The starting design was an antibody Fv that sat against a largely helical surface of its target, a plasmid stabilization protein from Bacteroidota.

Target sequence: MGKKIIWSSNALEQLEDIHFYILFESKSIQVADKVVDKIFDSTEILKSKPEIYKLDPKKDNNDGSFRVYFVYDYMISYRITPENIQILRIRHTSRKPKNF

Starting design: VH: QVQLVESGGGVVRPGRSLRLSCAASGFTFSDYYMNWVRQAPGKGLEWVAYIRRSGKIAYYRDSVKGRFTISRDDSKNTLYLQMNSLRTEDTAVYYCARVHYFLLDDGSPGWRIDVWGLGTTVTVSS VL: DIVMTQSPLSLSVTPGEPASISCRSSQSLLDSFGNYMLDWYLQKPGHSPQLLIYLASNRASGVPDRFSGSGSGTEYTLKISRVEAEDVGVYYCMQKRKPPLTFGQGTKLEIK

Structure prediction before any mutation:
Amino acid sequence: MGKKIIWSSNALEQLEDIHFYILFESKSIQVADKVVDKIFDSTEILKSKPEIYKLDPKKDNNDGSFRVYFVYDYMISYRITPENIQILRIRHTSRKPKNF
Amino acid sequence: QVQLVESGGGVVRPGRSLRLSCAASGFTFSDYYMNWVRQAPGKGLEWVAYIRRSGKIAYYRDSVKGRFTISRDDSKNTLYLQMNSLRTEDTAVYYCARVHYFLLDDGSPGWRIDVWGLGTTVTVSS
Amino acid sequence: DIVMTQSPLSLSVTPGEPASISCRSSQSLLDSFGNYMLDWYLQKPGHSPQLLIYLASNRASGVPDRFSGSGSGTEYTLKISRVEAEDVGVYYCMQKRKPPLTFGQGTKLEIK
């Protein structure tokens, strides 16, 4: 029995920003779509193996539910709840913040 | 010659389901993101959902999340909207709309909704 | 959600005269590339919407030169330099800076 994946509005917004950034850098919508699809598909394993990735080291008082992993240079932060896997944030590991 | 034609609207009671279709022609459907936008009688435009080219990633307005599902079948050049648990506030004309991605002269990315369908009417009433 | 507020909601114009429609957003629509994520649509009576202006100031294909868009940040304006009978309808602004995509309430343009 797998958990349901729930994307936060923040994570969805960040996914859109990533898509636009890759489109700008690569000049290819095909490349931008592939990167975003890879990030999205990476969450599938969490339905059956929610604890596969390491604890988020920056989360104070982490009860084991806050975790992180990487796809390409993007860090995906998620939280395990009794019913769901919540995708919280997606951030590039070496880029300056996109929000101005 | 680019054309979007919606179908599947009708009159239903609250709590029932409908499936809208949008038939696309005159362009390579698989190259485009697609939207559903609705307009209640005498009211303005309201975005409902959009779907990326792969069909895997979709975005919804909060009021329809969990009840509506946007999907696409690129082999049939068709966009769908499955509407479950319909409410009276879902009464509207539903338009499908095509998204065009482009690069501006300075190389920055952009997109726009460039083609709208004819609309199909959904009426939810007791 | 980004709230879009249009003014006026109704506009009556003598043919040949200019018209101006304002749109205000509750947050900046500037993206990280310096573009303003604001589009304008016209819905003529009995028709589906059609794109007029994208990214605040770019005219869509086939849109006459009398239509122009401007603005930045949270304030945007659509101008029609000389209103013609075919310009009758409801004008909507739409923000696309972030989901959910949101429209203004609409501005109905009529001919006096």

Residues are numbered sequentially along each chain, not by an antibody scheme. Heavy-chain CDR-H1 and CDR-H2 made polar contacts with target Glu16, His19, Asp33, Asp37 and Asp41, and CDR-H2 also covered target Leu12, Leu15 and Phe40. CDR-H3 and light-chain CDR-L1 gathered around a hydrophobic patch formed by target Phe20, Leu23 and Phe24, while CDR-L3 reached target Glu13. All structures, and every gain, loss or lack of change in binding, were estimated by computation rather than measured. Each round applied swaps to the best design so far, the incumbent, and they were kept only if predicted binding improved.

The first round made light-chain p.Asn35Val and p.Pro99Phe, at positions with no steady hold on the target. Computed binding went up, and the variant became the incumbent. Val35 made no lasting contact, but Phe99 lay against target Glu16, suggesting that the larger side chain reached surface that proline had left uncovered.

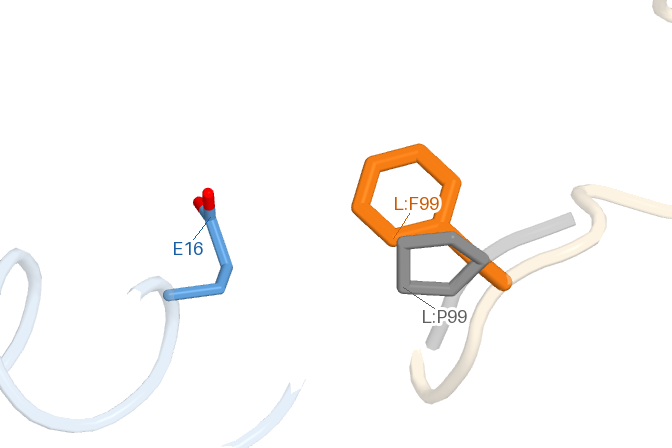
Light-chain p.Pro99Phe beside target Glu16, with the old side chain gray, the new one orange and the target blue. Throughout, dashed lines are the polar contacts of just the one model drawn; the description keeps to bonds found in a majority of the models.

Round two combined heavy-chain p.Tyr33His and p.Lys56Arg. Tyr33 had hydrogen-bonded to target His19 and Asp33, while Lys56 had rested on target Phe40 and paired with Asp41. The variant was predicted to bind far worse. It could not be placed reliably on the target, so no contacts were available to explain the loss.

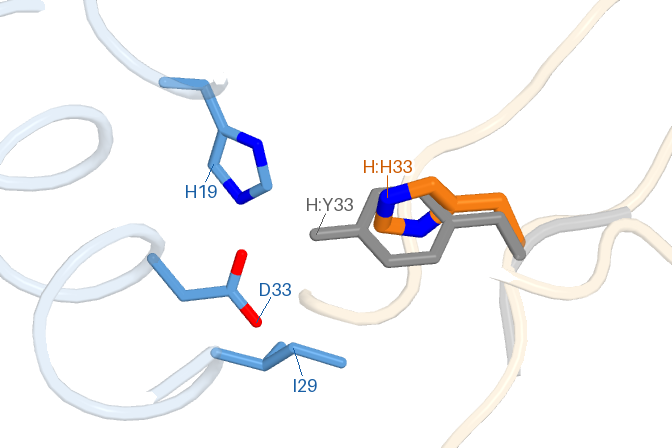
Heavy-chain p.Tyr33His with target His19, Ile29 and Asp33.

In round three, heavy-chain p.Ile57Phe altered a contact with target Phe40, and light-chain p.Phe33Leu one with target Phe20 and Phe24. Computed binding went down. Phe57 touched target Trp7, Leu12, Leu15 and Phe40, but Leu33 kept only Phe24. Lost aromatic packing may have outweighed the added contacts, or the new ring may have fitted poorly.

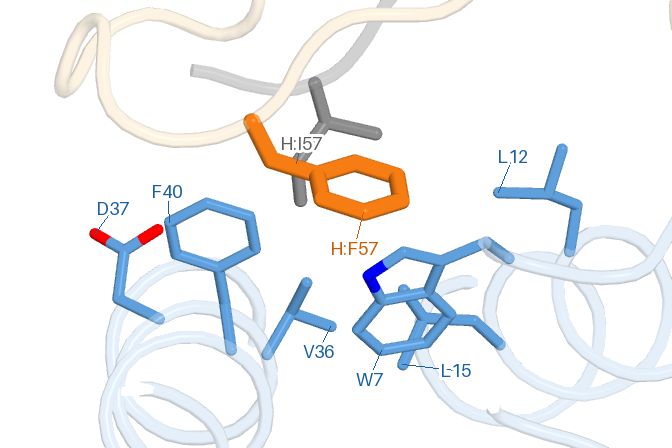
Heavy-chain p.Ile57Phe among target Trp7, Leu12, Leu15 and Phe40.

Round four paired heavy-chain p.Gly110Leu with light-chain p.Met37Tyr. The glycine had grazed target Phe20, and the methionine had packed against it. Together the swaps were predicted to be harmful. Both new residues merely brushed target Phe24, and heavy-chain Tyr101 lost its packing against target His19 and Phe20, as though the added bulk had displaced the loop.

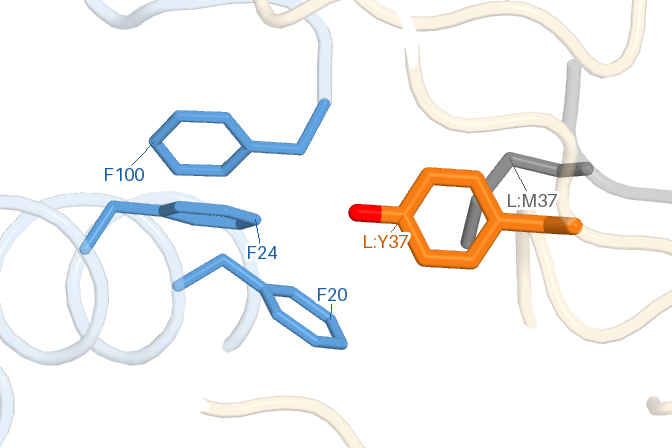
Light-chain p.Met37Tyr with target Phe20, Phe24 and Phe100.

Round five joined heavy-chain p.Tyr33His, at the tyrosine bonded to target His19 and Asp33, to light-chain p.Val35Asn, a reversion at a site without steady contact. This design was predicted to bind worse. His33 scarcely reached either partner, probably because histidine is too short to stand in for the tyrosine hydroxyl. A new salt bridge from heavy-chain Arg52 to target Asp33 did not make up the difference.

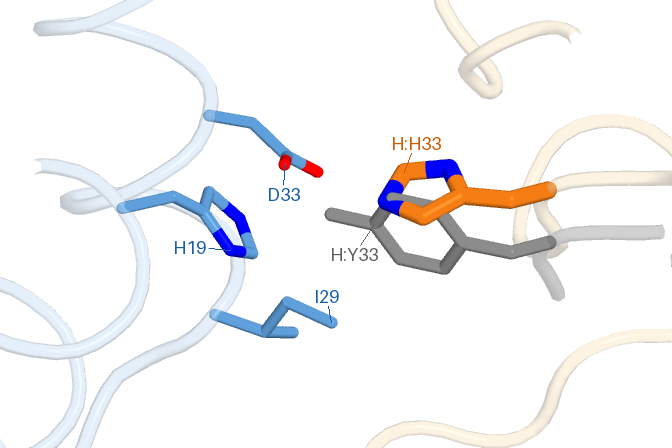
Heavy-chain p.Tyr33His near target His19, Ile29 and Asp33.

Round six brought heavy-chain p.Ser108Ala, p.Trp111Tyr and p.Arg112Leu together with light-chain p.Asp31Ser. Trp111 had packed against target Phe20; Ser108 and Asp31 had only skimmed target Phe24 and Phe20, respectively, and Arg112 had no steady partner. Computed binding rose, and all four swaps were kept. Only Tyr111 held a steady contact, still with Phe20, while light-chain Met37 slipped off that residue. The contacts did not explain the gain.

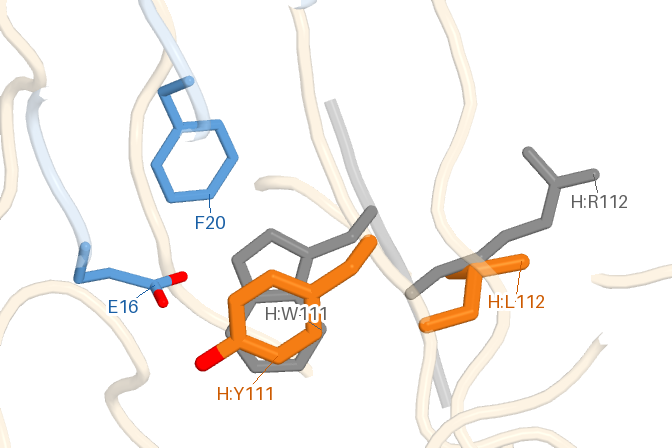
Heavy-chain p.Trp111Tyr and p.Arg112Leu with target Glu16 and Phe20.

Round seven made heavy-chain p.Tyr101Ser and light-chain p.Phe33Tyr, p.Lys98Thr and p.Phe99Lys. Tyr101 had bonded to target Glu16 and touched His19, Phe20, Leu23 and Ile29. Phe33 had covered target Phe20, Tyr21 and Phe24, Lys98 had grazed target Glu13, and Phe99 had lain on target Glu16. Computed binding fell sharply. Ser101 only brushed target Ile29, and Thr98 had no steady partner. Light-chain Tyr33 gained hydrogen bonds to target Lys98 and the Tyr21 backbone, and light-chain Lys99 formed a salt bridge with Glu16, but these probably could not replace a large ring at the centre of the interface.

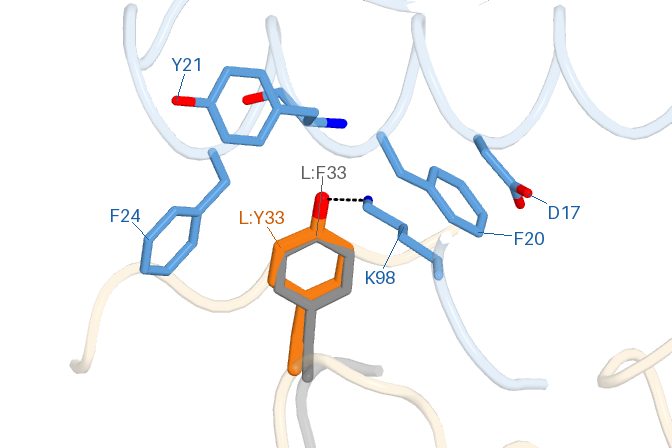
Light-chain p.Phe33Tyr with target Phe20, Tyr21, Phe24 and Lys98.

Heavy-chain p.Ala58Val and p.Ala108Leu, in round eight, enlarged two residues that lacked steady target contacts. The pair was predicted to be harmful. Leu108 reached target Phe24, but heavy-chain Ser54 lost its hydrogen bond to target Asp37, and packing against target Val36 and Leu23 diminished. With polar contacts also appearing at target Glu13 and Glu16, the binder may have shifted to a less favorable seat.

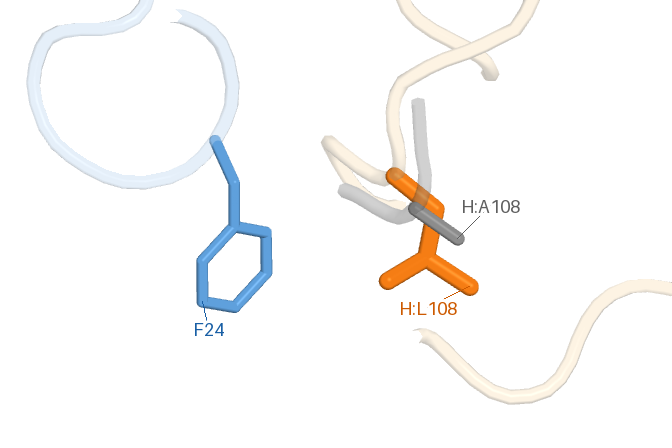
Heavy-chain p.Ala108Leu beside target Phe24.

Round nine tested heavy-chain p.Tyr111Leu, where tyrosine had rested on target Phe20, and light-chain p.Leu101Phe, where leucine had no steady partner. The variant was predicted to bind better and took over as incumbent. Leu111 still met Phe20, and light-chain Phe101 stayed off the target. A compact aliphatic side chain may have fitted more comfortably against Phe20, although the contacts could not assign the gain to either swap.

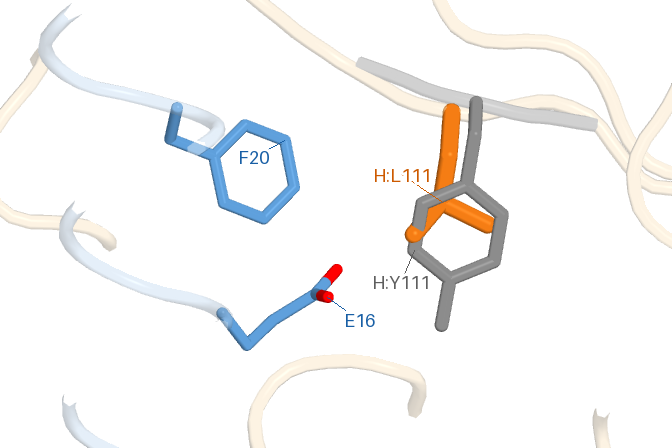
Heavy-chain p.Tyr111Leu with target Glu16 and Phe20.

In round ten, heavy-chain p.Lys56Leu replaced the lysine spanning target Phe40 and Asp41. Light-chain p.Phe99Lys replaced a residue that lay on target Glu16 and bonded through its backbone to target Glu13. Computed binding went down steeply. Leu56 retained Phe40 but could form no salt bridge, and Lys99 hardly reached Glu16. Either loss could have contributed.

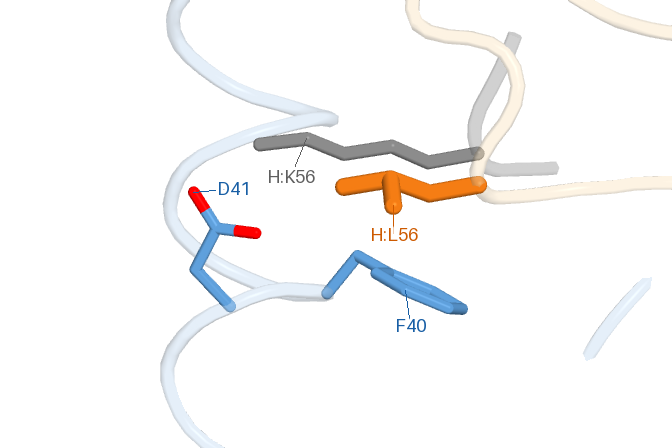
Heavy-chain p.Lys56Leu with target Phe40 and Asp41.

Round eleven combined heavy-chain p.Tyr33His and p.Arg52Trp with light-chain p.Leu30Asp and p.Phe33Lys. Tyr33 and Arg52 had shared target His19 and Asp33, with the arginine also engaging target Glu16 and Val36. Phe33 had covered the target's aromatic patch, whereas Leu30 had no steady contact. The set was predicted to be very harmful, and no dependable binding arrangement emerged. Disturbing the polar network and the hydrophobic patch at once was a plausible cause.

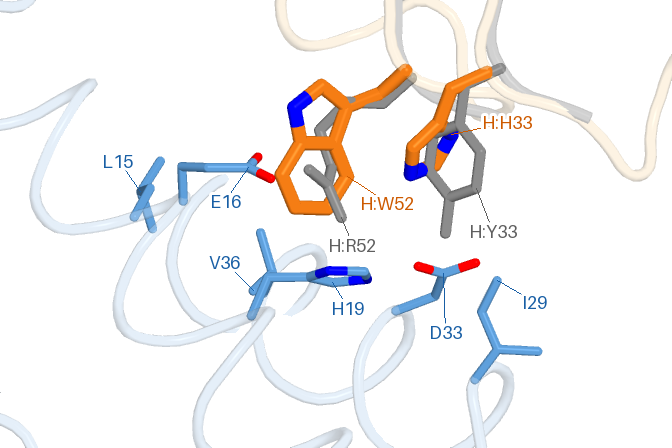
Heavy-chain p.Arg52Trp and p.Tyr33His with target Glu16, His19, Asp33 and Val36.

Round twelve introduced heavy-chain p.His100Gln, at a site without steady contact, and light-chain p.Lys98His, where lysine had only grazed target Glu13. Computed binding went up, and both swaps were carried forward. Gln100 remained off the target, while His98 both packed against Glu13 and hydrogen-bonded to it. An imidazole offers a flat face and a donor with less flexibility than lysine, which may have suited this glutamate.

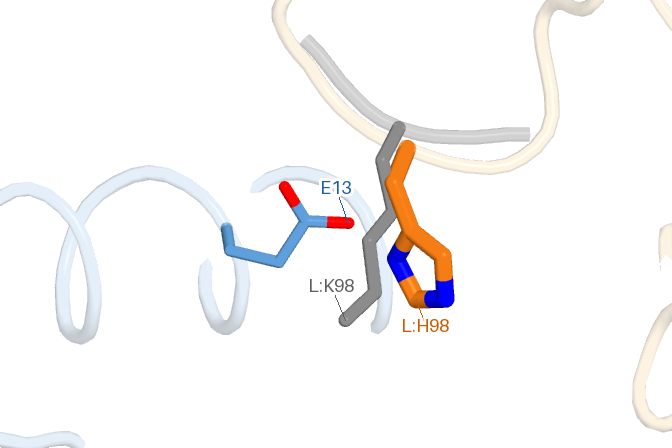
Light-chain p.Lys98His beside target Glu13.

Heavy-chain p.Ile57Leu and p.Ala108Pro followed in round thirteen. Ile57 had touched target Leu15 and Phe40, and Ala108 had skimmed target Phe24. The result was predicted to bind worse. Pro108 remained marginal, Leu57 exchanged target Leu15 for Leu12, and heavy-chain Arg52 traded its salt bridge with target Glu16 for one with Asp37. The altered branching at position 57 may have repositioned CDR-H2.

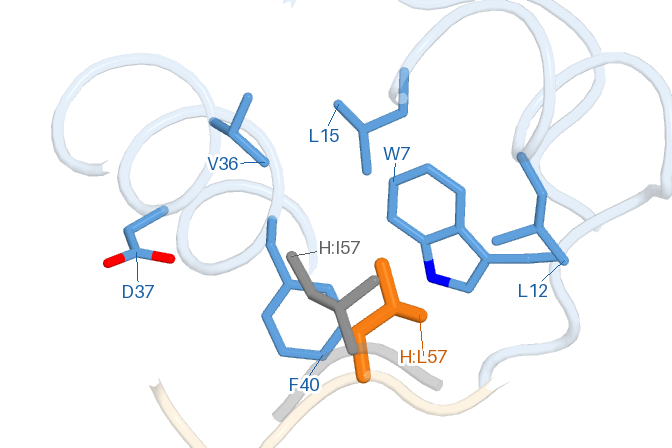
Heavy-chain p.Ile57Leu among target Leu12, Leu15, Asp37 and Phe40.

Round fourteen restored two earlier residues through heavy-chain p.Leu111Tyr and light-chain p.His98Lys, at the contacts with target Phe20 and Glu13, respectively. Computed binding dropped markedly. Tyr111 kept Phe20, but Lys98 barely reached Glu13, and light-chain Phe99 lost its backbone bond to that glutamate. Light-chain Met37 also left Phe20, so poorer fit at both sites seemed likely.

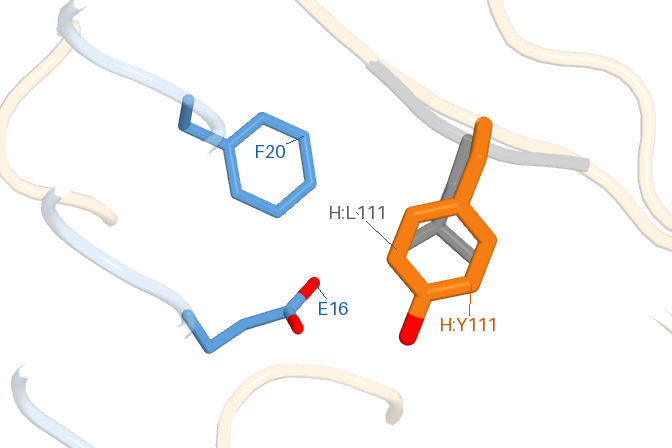
Heavy-chain p.Leu111Tyr with target Glu16 and Phe20.

In round fifteen, heavy-chain p.Pro109Trp changed a residue nestled among target Phe20, Leu23 and Phe24, and light-chain p.His98Asn changed the partner of target Glu13. The design was predicted to bind much worse and could not be positioned with confidence. Tryptophan may have been too large for the site, or the loop may have needed proline's rigidity, but neither idea could be checked against contacts.

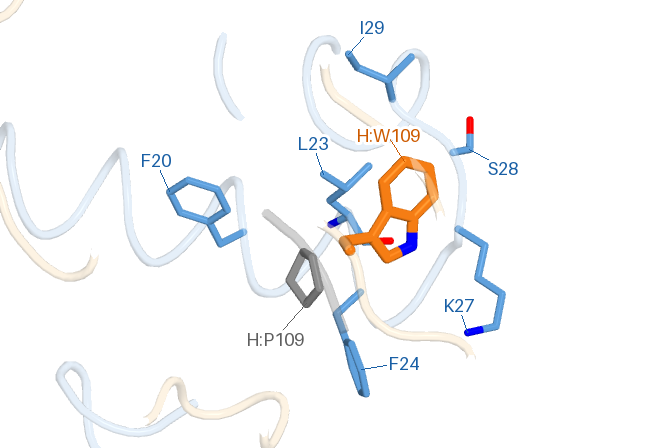
Heavy-chain p.Pro109Trp with target Phe20, Leu23, Phe24 and Lys27.

Round sixteen made heavy-chain p.Tyr59Val and p.Leu103Gln. Tyr59 had leaned on target Leu12 and bonded to its backbone, while Leu103 had lain against target Leu23 and Lys27. These swaps were predicted to be strongly harmful. Val59, presumably too short, lost steady contact. Gln103 kept Leu23 and bonded to its backbone but gave up Lys27, and the new bond apparently did not repay the lost packing.

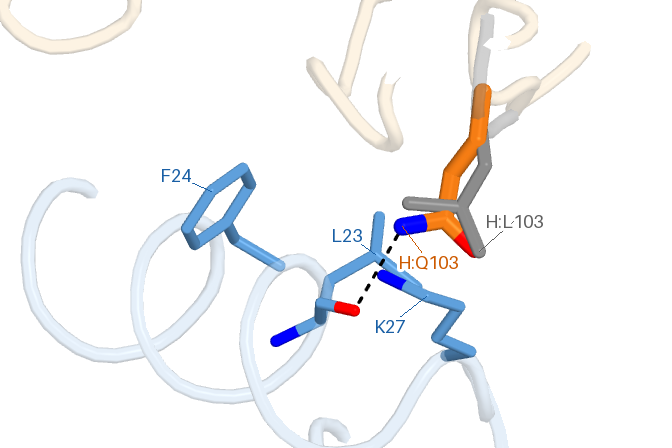
Heavy-chain p.Leu103Gln with target Leu23, Phe24 and Lys27.

Round seventeen applied heavy-chain p.Leu111Trp and light-chain p.His98Leu to the residues facing target Phe20 and Glu13. Computed binding fell far below that of the incumbent. Both replacements still touched their partners, but Leu98 could offer no side-chain hydrogen bond. Light-chain Met37 lost Phe20 and heavy-chain Tyr101 stopped packing against target Glu16, possibly through crowding by the indole.

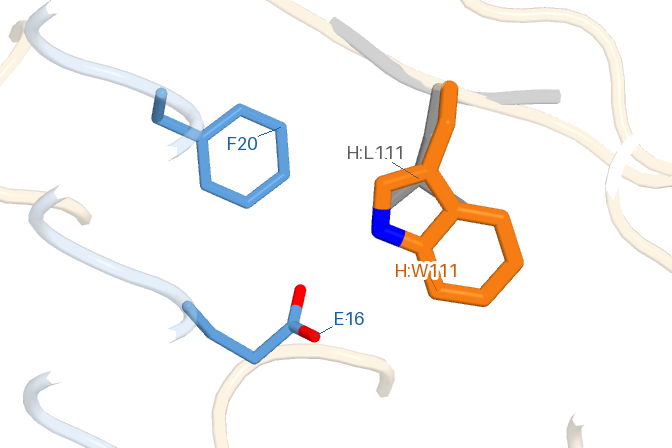
Heavy-chain p.Leu111Trp with target Glu16 and Phe20.

Round eighteen tried heavy-chain p.Leu103Asp and p.Leu111Ile, the first at the contact with target Leu23 and Lys27, the second at that with target Phe20. The variant was predicted to bind far worse. Ile111 held Phe20, but Asp103 found no steady partner, and heavy-chain Tyr101 let go of target Glu16. Position 103 seemed to need nonpolar surface more than a charge complementary to target Lys27.

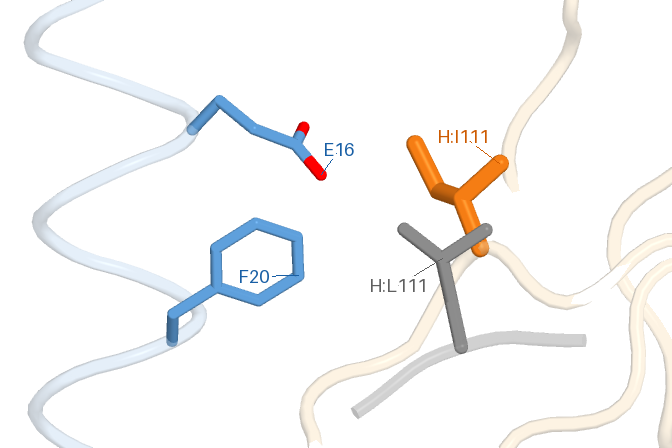
Heavy-chain p.Leu111Ile with target Glu16 and Phe20.

The best design overall was the incumbent from round twelve, which had a confidently modelled interface and was predicted to bind far better than the start. It carried heavy-chain p.His100Gln, p.Ser108Ala, p.Trp111Leu and p.Arg112Leu, with light-chain p.Asp31Ser, p.Asn35Val, p.Lys98His, p.Pro99Phe and p.Leu101Phe.

Final design: VH: QVQLVESGGGVVRPGRSLRLSCAASGFTFSDYYMNWVRQAPGKGLEWVAYIRRSGKIAYYRDSVKGRFTISRDDSKNTLYLQMNSLRTEDTAVYYCARVQYFLLDDGAPGLLIDVWGLGTTVTVSS VL: DIVMTQSPLSLSVTPGEPASISCRSSQSLLSSFGVYMLDWYLQKPGHSPQLLIYLASNRASGVPDRFSGSGSGTEYTLKISRVEAEDVGVYYCMQKRHFPFTFGQGTKLEIK

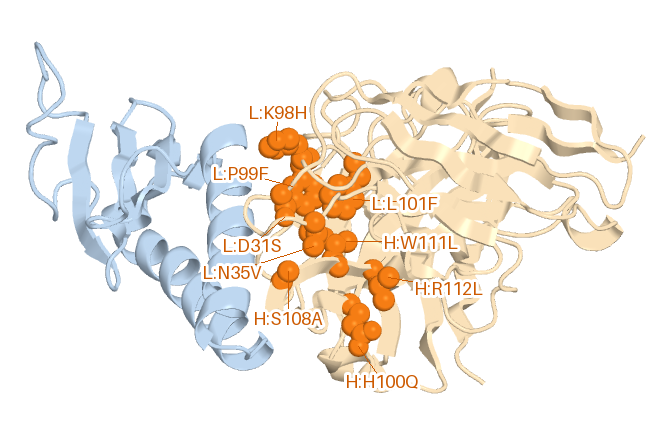
The final complex, with the target pale blue, the binder pale orange and side chains that differ from the start as orange spheres.

Because swaps always came in groups, preferences at single positions remained inferences. Around target Phe20, Leu23 and Phe24, the predictions favored closely fitting hydrophobic side chains: heavy-chain Leu103, Pro109 and Leu111, and light-chain Phe33 and Met37. Beside them, heavy-chain Tyr101 supplied both a ring and a hydrogen bond to target Glu16. Toward target His19 and the acidic residues, they favored keeping the donors and positive charges of heavy-chain Tyr33, Arg52, Ser54 and Lys56, along with the untested Arg53. Heavy-chain Ile57 and Tyr59 suited target Leu12, Leu15 and Phe40, while light-chain His98 and Phe99 set rings against target Glu13 and Glu16. The predictions disfavored shortening the interface tyrosines at heavy-chain 33, 59 and 101, making heavy-chain 103 polar, and adding bulk at heavy-chain 108 to 111. Nor did they reward lysine at light-chain 98 or 99, where close fit appeared to count for more than opposite charge.